# Fitting a nanobody to a PadR family regulator

This site poses a problem of mixed chemistry. Its largely helical surface sets arginines and acidic side chains beside a patch of leucine and valine, so a binder must cover the greasy parts without leaving buried charges unpaired. The target is a PadR family transcriptional regulator from an unclassified Pseudonocardia, possibly just one domain.

Target: MEVRDRRHVDLLLLATAATGPANGRELVDRVRERSGGLFTLPLPVVTHQLHRLTTNRLVQVTGDRGAQRRYSLTPLGERVLATRRREWEAFARGSTGVLDAAE

Starting nanobody: QVQLVESGGGLVQAGGSLRLSCAASRRIRGIYYRAWFRQAPGKEREFVAKIDWSDGSTTYGDSVKGRFTISRDNAEYLVYLQMDSLKPEDTAVYYCAAVVILGGSDSAPFYVYWGQGTQVTVSS

Computed backbone of the complex, before any changes:
Amino acid sequence: MEVRDRRHVDLLLLATAATGPANGRELVDRVRERSGGLFTLPLPVVTHQLHRLTTNRLVQVTGDRGAQRRYSLTPLGERVLATRRREWEAFARGSTGVLDAAE
Amino acid sequence: QVQLVESGGGLVQAGGSLRLSCAASRRIRGIYYRAWFRQAPGKEREFVAKIDWSDGSTTYGDSVKGRFTISRDNAEYLVYLQMDSLKPEDTAVYYCAAVVILGGSDSAPFYVYWGQGTQVTVSS
């Protein structure tokens, strides 16, 4: 499925950038691969949100342009990801408990 | 480096009105919304109001709905909180915020630029 929701796009990009420096296309590919093909991030959406995240110091960039622009998390970005991950994990645990009771 | 500064807090009689302002030190880019939160002594920080930066739509906490109004100026540097029909229960430090990363809910932890706060005291 194509992921466009602001909450989900930011989480996926932060998590994927945390795995090592990457350009925008590499980040698109990582999300698809790591989700087992379930998630697709359109490149224009990725590019827009990376600009937002860089402007707000959650992501840092090296290199000049195009494929040489590599994105990675700042220390602040790592802390934000950790908080969102904990929130997601709590939701997933609660949801699984409810769903399991319904079987 | 973005700084948010609240002003307009103070002491006011119950039933009175007060207008808070929140100034940004420069345009804040890439935010989802500007908001007001409040914290009374010994209580958790409570959502008060937000204005979505893309379409200007507003949302209010249940305890203030119908009494408070959030707005922004045309230049988009200032956000206001008009507080009418004030009650002693509205006594708190009021914080403005600019939200960069959404959490799972409005009350969930997420990445936010915070102001330092302004005290509002409502006497009976």

All structures and binding effects here come from computation, not experiment. Residues are numbered sequentially along each chain, without an antibody scheme. Substitutions are always in the nanobody, and each variant is compared with the working design, the best so far. Unless a variant replaces that design, its substitutions are dropped.

## R29K and I101V

Q: R29 in CDR1 makes a backbone hydrogen bond to target N56, while I101 in CDR3 nestles among target D10, L58, V80 and R84. What do R29K and I101V do?

A: The variant ranks far worse, with no reliable pose. Valine may underfill the space around I101, though either substitution could be responsible.

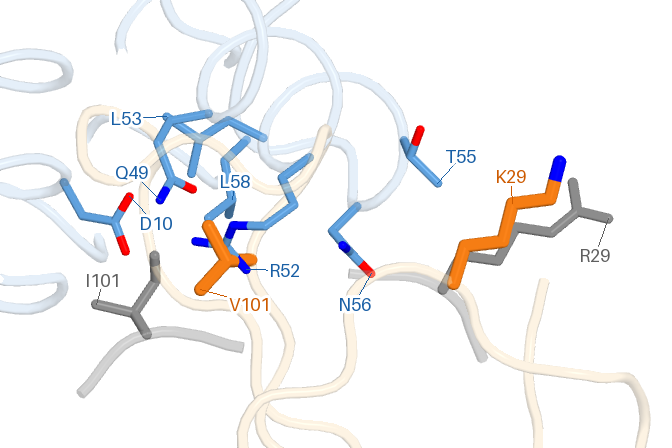
R29K and I101V overlaid on the earlier pose near target D10, N56 and L58, with old side chains gray, new ones orange and target residues blue. Only one of the repeated predictions is pictured each time, with dashes for its possible hydrogen bonds; the description keeps to bonds found in a majority of the models.

## I101F and Y113S

Q: Y113 in CDR3 lies against target N56 and hydrogen-bonds to it. What happens when Y113S accompanies I101F, beside target D10 and L58?

A: Predicted affinity decreases sharply, and the placement becomes uncertain. Phenylalanine may not fit the isoleucine's space, and serine probably cannot reach N56.

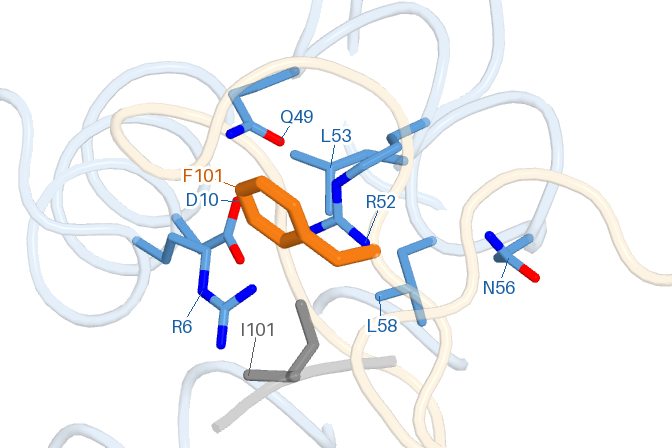
I101F on the earlier pose, near target D10, L53 and L58.

## G30Q

Q: G30 in CDR1 hydrogen-bonds through its backbone to target R52. How does G30Q fare?

A: It underperforms badly in silico, and no convincing complex emerges. The loop may need glycine's small size or backbone freedom to approach R52.

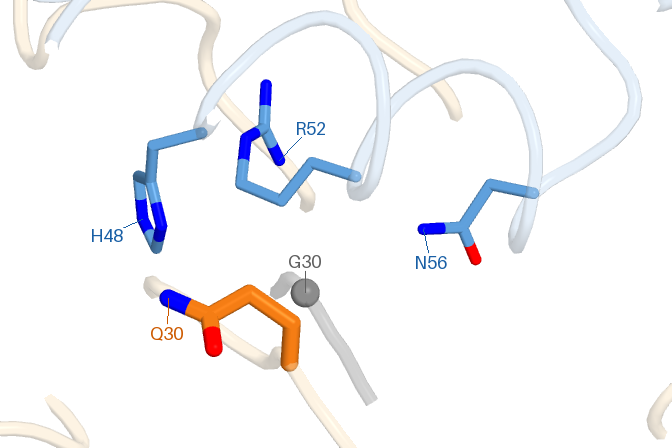
G30Q on the earlier pose, near target H48, R52 and N56.

## G30D and V100A

Q: Like G30, V100 in CDR3 has a backbone bond to target R52, and it also touches target N56. What follows from G30D with V100A?

A: The pair ranks much worse and cannot be placed with confidence. Any attraction between aspartate and R52 apparently fails to offset losing glycine, trimming valine, or both.

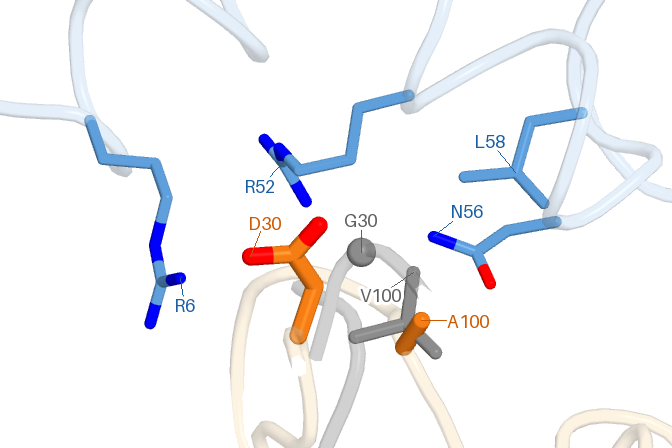
G30D and V100A near target R52, N56 and L58.

## S105I

Q: S105 in CDR3 only grazes target E87. What is the effect of S105I?

A: Predicted affinity decreases steeply, with no dependable pose. So faint a contact does not explain this; a bulky, branched side chain may disturb the loop's shape.

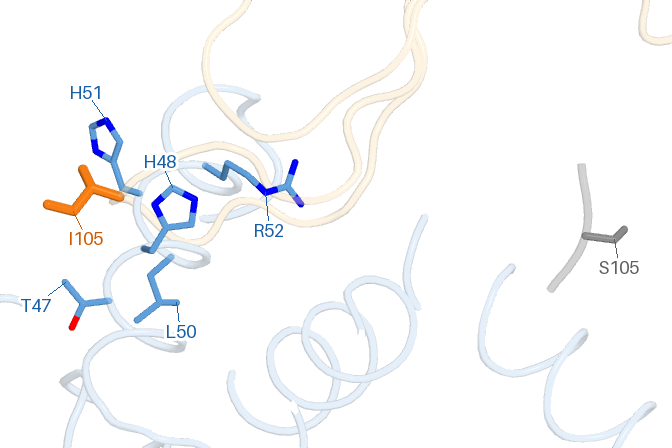
S105I on the earlier pose, with target H48, H51 and R52.

## R29M and Y32G

Q: Y32 in CDR1 rests against target R6 and R52 and hydrogen-bonds to target D10 and R52. What if Y32G joins R29M, at the backbone contact with target N56?

A: This variant ranks far worse, its position unresolved. Removing the tyrosine's ring and hydroxyl is the likelier cause, although it is not tested alone.

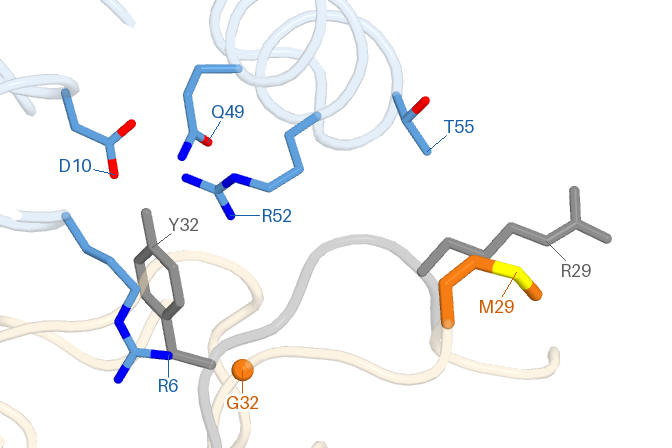
R29M and Y32G on the earlier pose, near target R6, D10 and R52.

## G104W

Q: G104 in CDR3 makes a backbone hydrogen bond to target E87. How does G104W compare?

A: It outperforms the working design in silico and takes its place. The tryptophan lies against target E87, W88 and F91, and binder F110 gains contact with E87. The large ring probably helps by covering aromatic surface that glycine leaves bare.

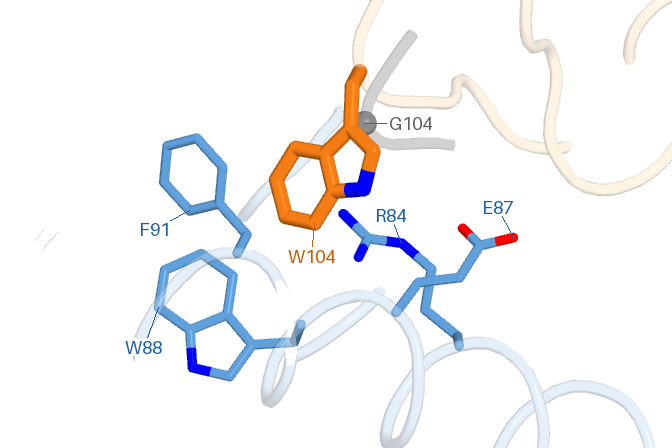
G104W beside target E87, W88 and F91.

## Y111R and Y113H

Q: Y111 in CDR3 covers target L58, L76 and V80, while Y113 engages target N56. What comes of Y111R with Y113H?

A: The ranking is much worse, and no trustworthy pose is found. Arginine would bring charge onto a hydrophobic patch, and histidine may miss the bond to N56.

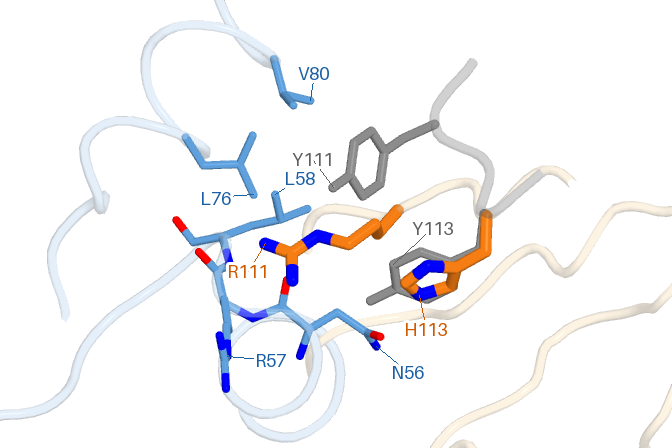
Y111R and Y113H on the earlier pose, near target N56, L58, L76 and V80.

## F110L and Y113R

Q: F110 in CDR3 sits against target V80, T83, R84 and E87. How does F110L do alongside Y113R, at target N56?

A: Together they underperform heavily in silico, leaving the binding mode unclear. Leucine may fit poorly, or the new arginine may be unwelcome on this arginine-rich target.

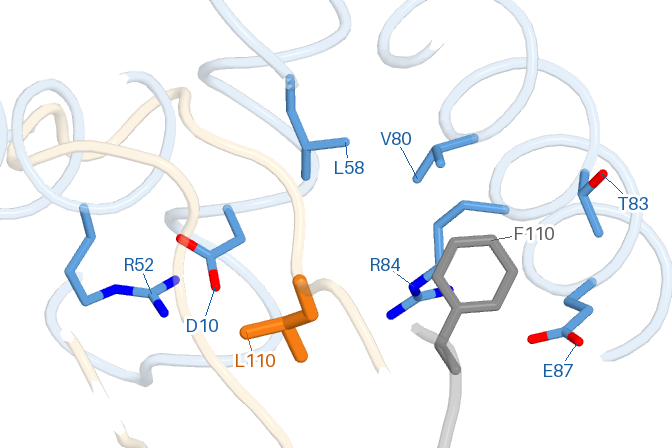
F110L on the earlier pose, near target V80, T83, R84 and E87.

## R29M and F110V

Q: R29 bonds to target N56 through its backbone, and F110 spans target V80, T83, R84 and E87. What about R29M with F110V?

A: Predicted affinity increases, and both substitutions join G104W in the working design. M29 keeps the backbone bond, and V110 retains all those neighbors except E87. Binder S54 gains a hydrogen bond to target R6 and I101 gains packing with V80 and R84, while G30 loses a backbone bond to N56 and W104 leaves W88.

Shedding a positive charge may help, or the compact valine may let CDR3 settle differently; neither is isolated. M29's acceptance here also points to Y32G as the earlier problem.

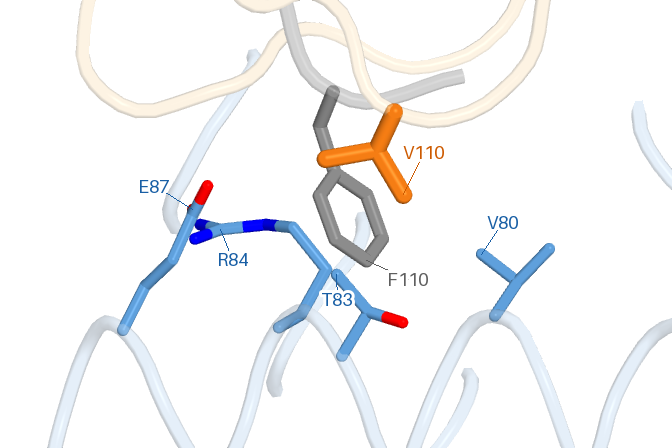
F110V beside target V80, T83, R84 and E87.

## D52E and Y111K

Q: Binder D52 in CDR2 forms a salt bridge with target R6. What results from D52E plus Y111K, over target L58, L76 and V80?

A: The variant ranks far worse and has no credible placement. Lysine seems ill suited to that nonpolar patch, and the longer glutamate may misalign the bridge.

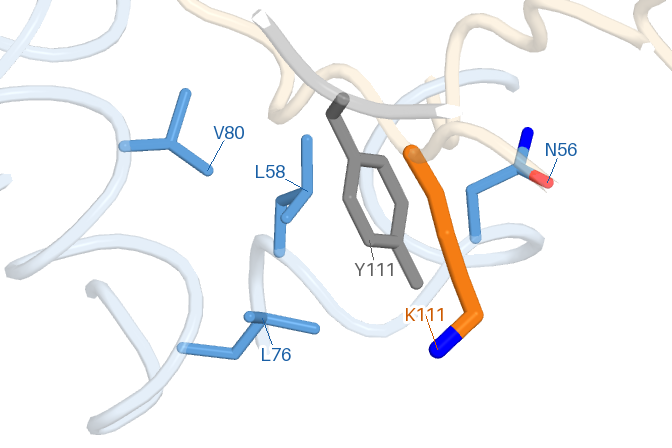
Y111K on the earlier pose, near target L58, L76 and V80.

## V100Y

Q: V100 touches target N56 and makes a backbone bond to target R52. What does V100Y change?

A: A large decrease in predicted affinity follows, and the pose is uncertain. With the backbone so close to the target, there is probably little room for a ring.

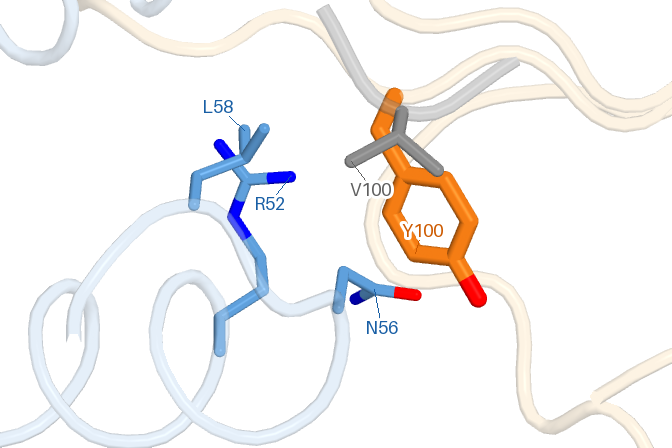
V100Y on the earlier pose, near target R52, N56 and L58.

## L102V and W104L

Q: In CDR3, L102 leans on target R6 and R7, while W104 meets target F91 and bonds through its backbone to E87. How do L102V and W104L fare?

A: They rank much worse, without a well-defined complex. Both side chains shrink, so lost surface coverage is a plausible cause.

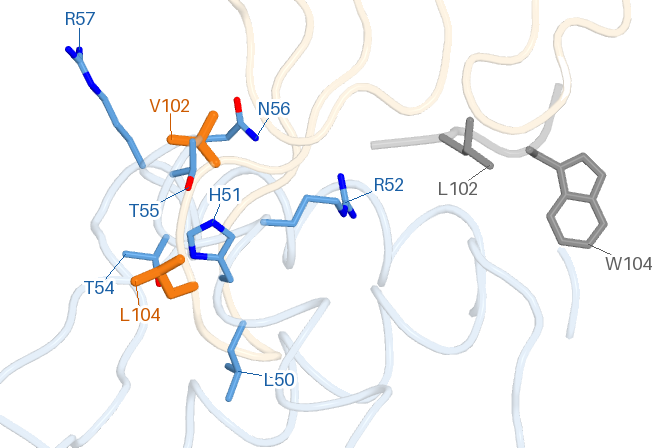
L102V and W104L on the earlier pose, with target R52, T55 and N56.

## D52A and V110L

Q: Binder D52 pairs with target R6, and V110 contacts target V80, T83 and R84. What happens with D52A and V110L?

A: Predicted affinity decreases greatly. A52 makes no consistent contact, and L110 keeps T83 and R84 but loses V80. Binder S54 and L102 let go of R6, and Y32 loses a hydrogen bond to target Q49. New contacts from I101, W104 and S105 to target L53, W88 and E87, respectively, do not compensate. The salt bridge may organize the region around R6, though leucine could share the blame.

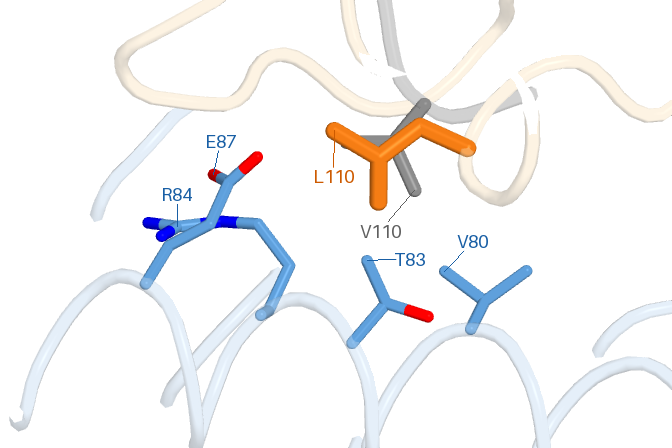
V110L beside target V80, T83, R84 and E87.

## Y32E

Q: Y32 now lies against target R6, D10 and R52 and hydrogen-bonds to D10, Q49 and R52. What does Y32E do?

A: It underperforms severely in silico and yields no reliable pose. Despite the nearby arginines, glutamate probably cannot replace the ring's packing, and it may repel D10.

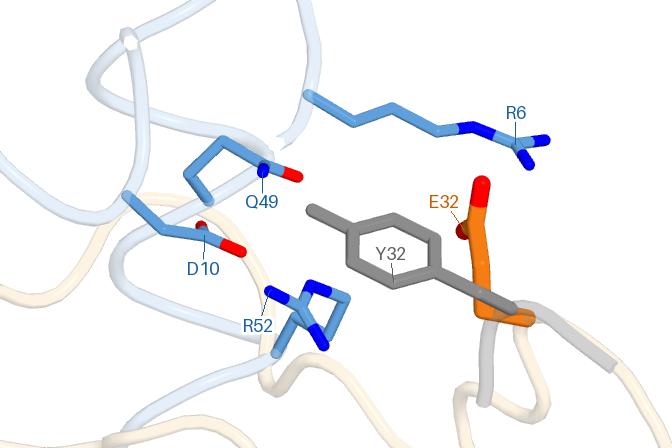
Y32E on the earlier pose, near target R6, D10, Q49 and R52.

## L102T and Y111F

Q: L102 touches target R6 and R7, and Y111 covers target L58, L76 and V80. How does L102T with Y111F rank?

A: Far worse, with the placement in doubt. Phenylalanine preserves the ring, so the shorter, polar threonine is the more obvious suspect, but the lost tyrosine hydroxyl could matter too.

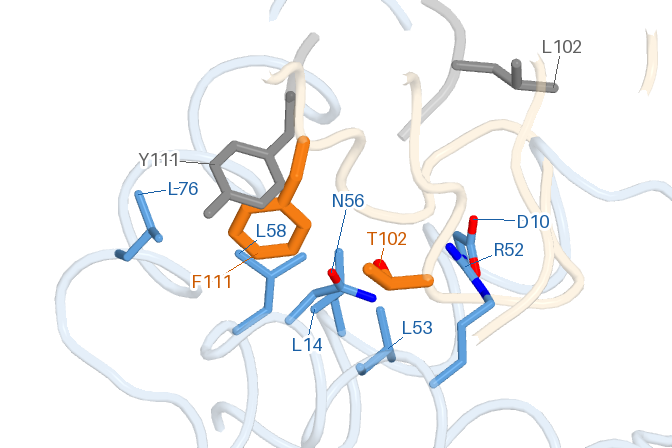
L102T and Y111F on the earlier pose, near target D10, L58 and L76.

## G30A and D52G

Q: G30 has its backbone bond to target R52, and binder D52 its salt bridge to target R6. What is the effect of G30A with D52G?

A: Predicted affinity decreases markedly, and no pose is convincing. Glycine cannot form the bridge, and even a methyl group may crowd position 30.

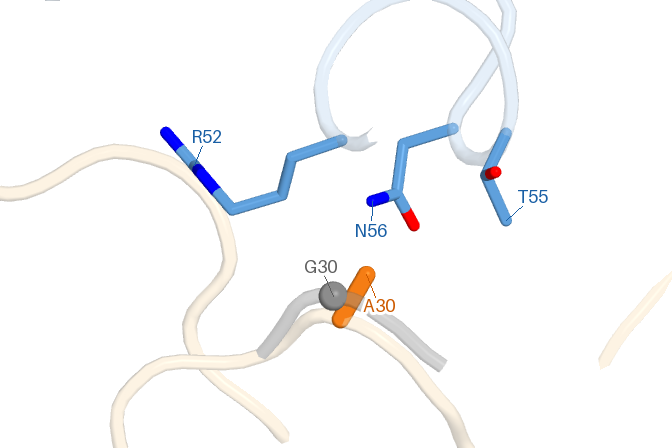
G30A near target R52, T55 and N56.

## L102E and Y113Q

Q: L102 rests on target R6 and R7, and Y113 hydrogen-bonds to target N56. What do L102E and Y113Q bring?

A: The variant ranks worse. E102 keeps its packing and forms salt bridges with both arginines, and W104 gains packing with target E87. However, Q113 only brushes N56, S54 loses its bond to R6, and binder K50 comes near the like-charged R7. These costs seem to outweigh the bridges, leaving glutamate's own merit unknown.

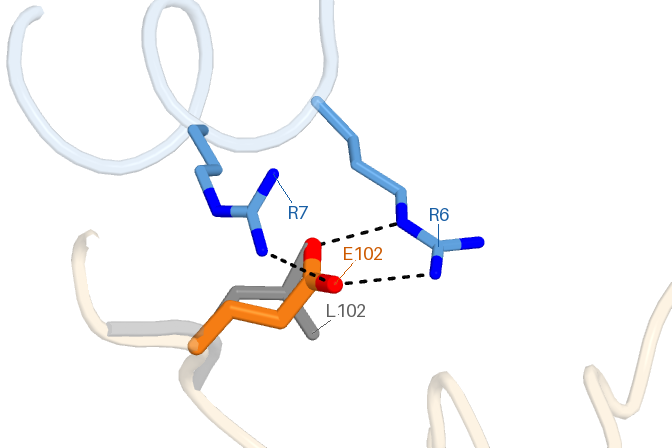
L102E beside target R6 and R7.

## S54R

Q: S54 in CDR2 hydrogen-bonds to target R6. How does S54R compare?

A: It underperforms by a wide margin in silico, with no dependable placement. A long cationic side chain probably crowds and repels R6.

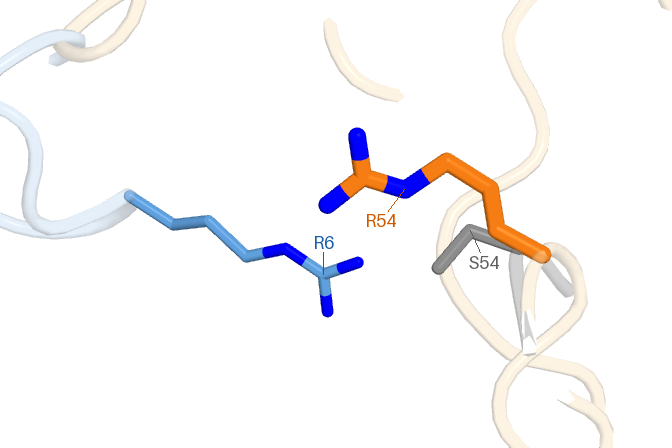
S54R on the earlier pose, near target R6.

## What the target wants

The best design carries R29M, G104W and F110V. It ranks far better than the start, although its predicted interface is only moderately confident.

Final nanobody: QVQLVESGGGLVQAGGSLRLSCAASRRIMGIYYRAWFRQAPGKEREFVAKIDWSDGSTTYGDSVKGRFTISRDNAEYLVYLQMDSLKPEDTAVYYCAAVVILGWSDSAPVYVYWGQGTQVTVSS

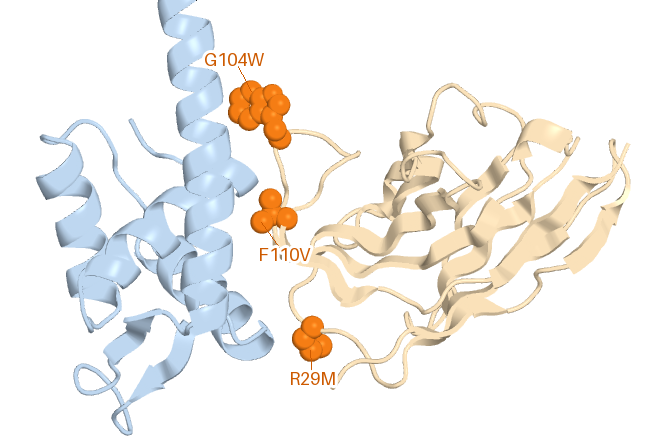
The final complex, with the target pale blue, the binder pale orange and side chains that differ from the start as orange spheres.

The predictions favor nonpolar coverage from CDR3: I101 and V110 near target V80 and R84, Y111 over target L58, L76 and V80, and L102 along target R6 and R7. The clearest single gain is tryptophan at 104, reaching target F91.

On the polar side, they favor binder D52 and S54 as partners for target R6, Y32 linking target D10, Q49 and R52, and Y113 at target N56. Backbone bonds from M29, G30 and V100 secure the same region, with glycine preferred at 30.

They argue against added bulk at 30, 100 and 105, acid at 32, and positive charge at 54 or over the hydrophobic patch. Preferences at 29, 52, 101, 102, 110, 111 and 113 are more tentative, because those positions change only in pairs.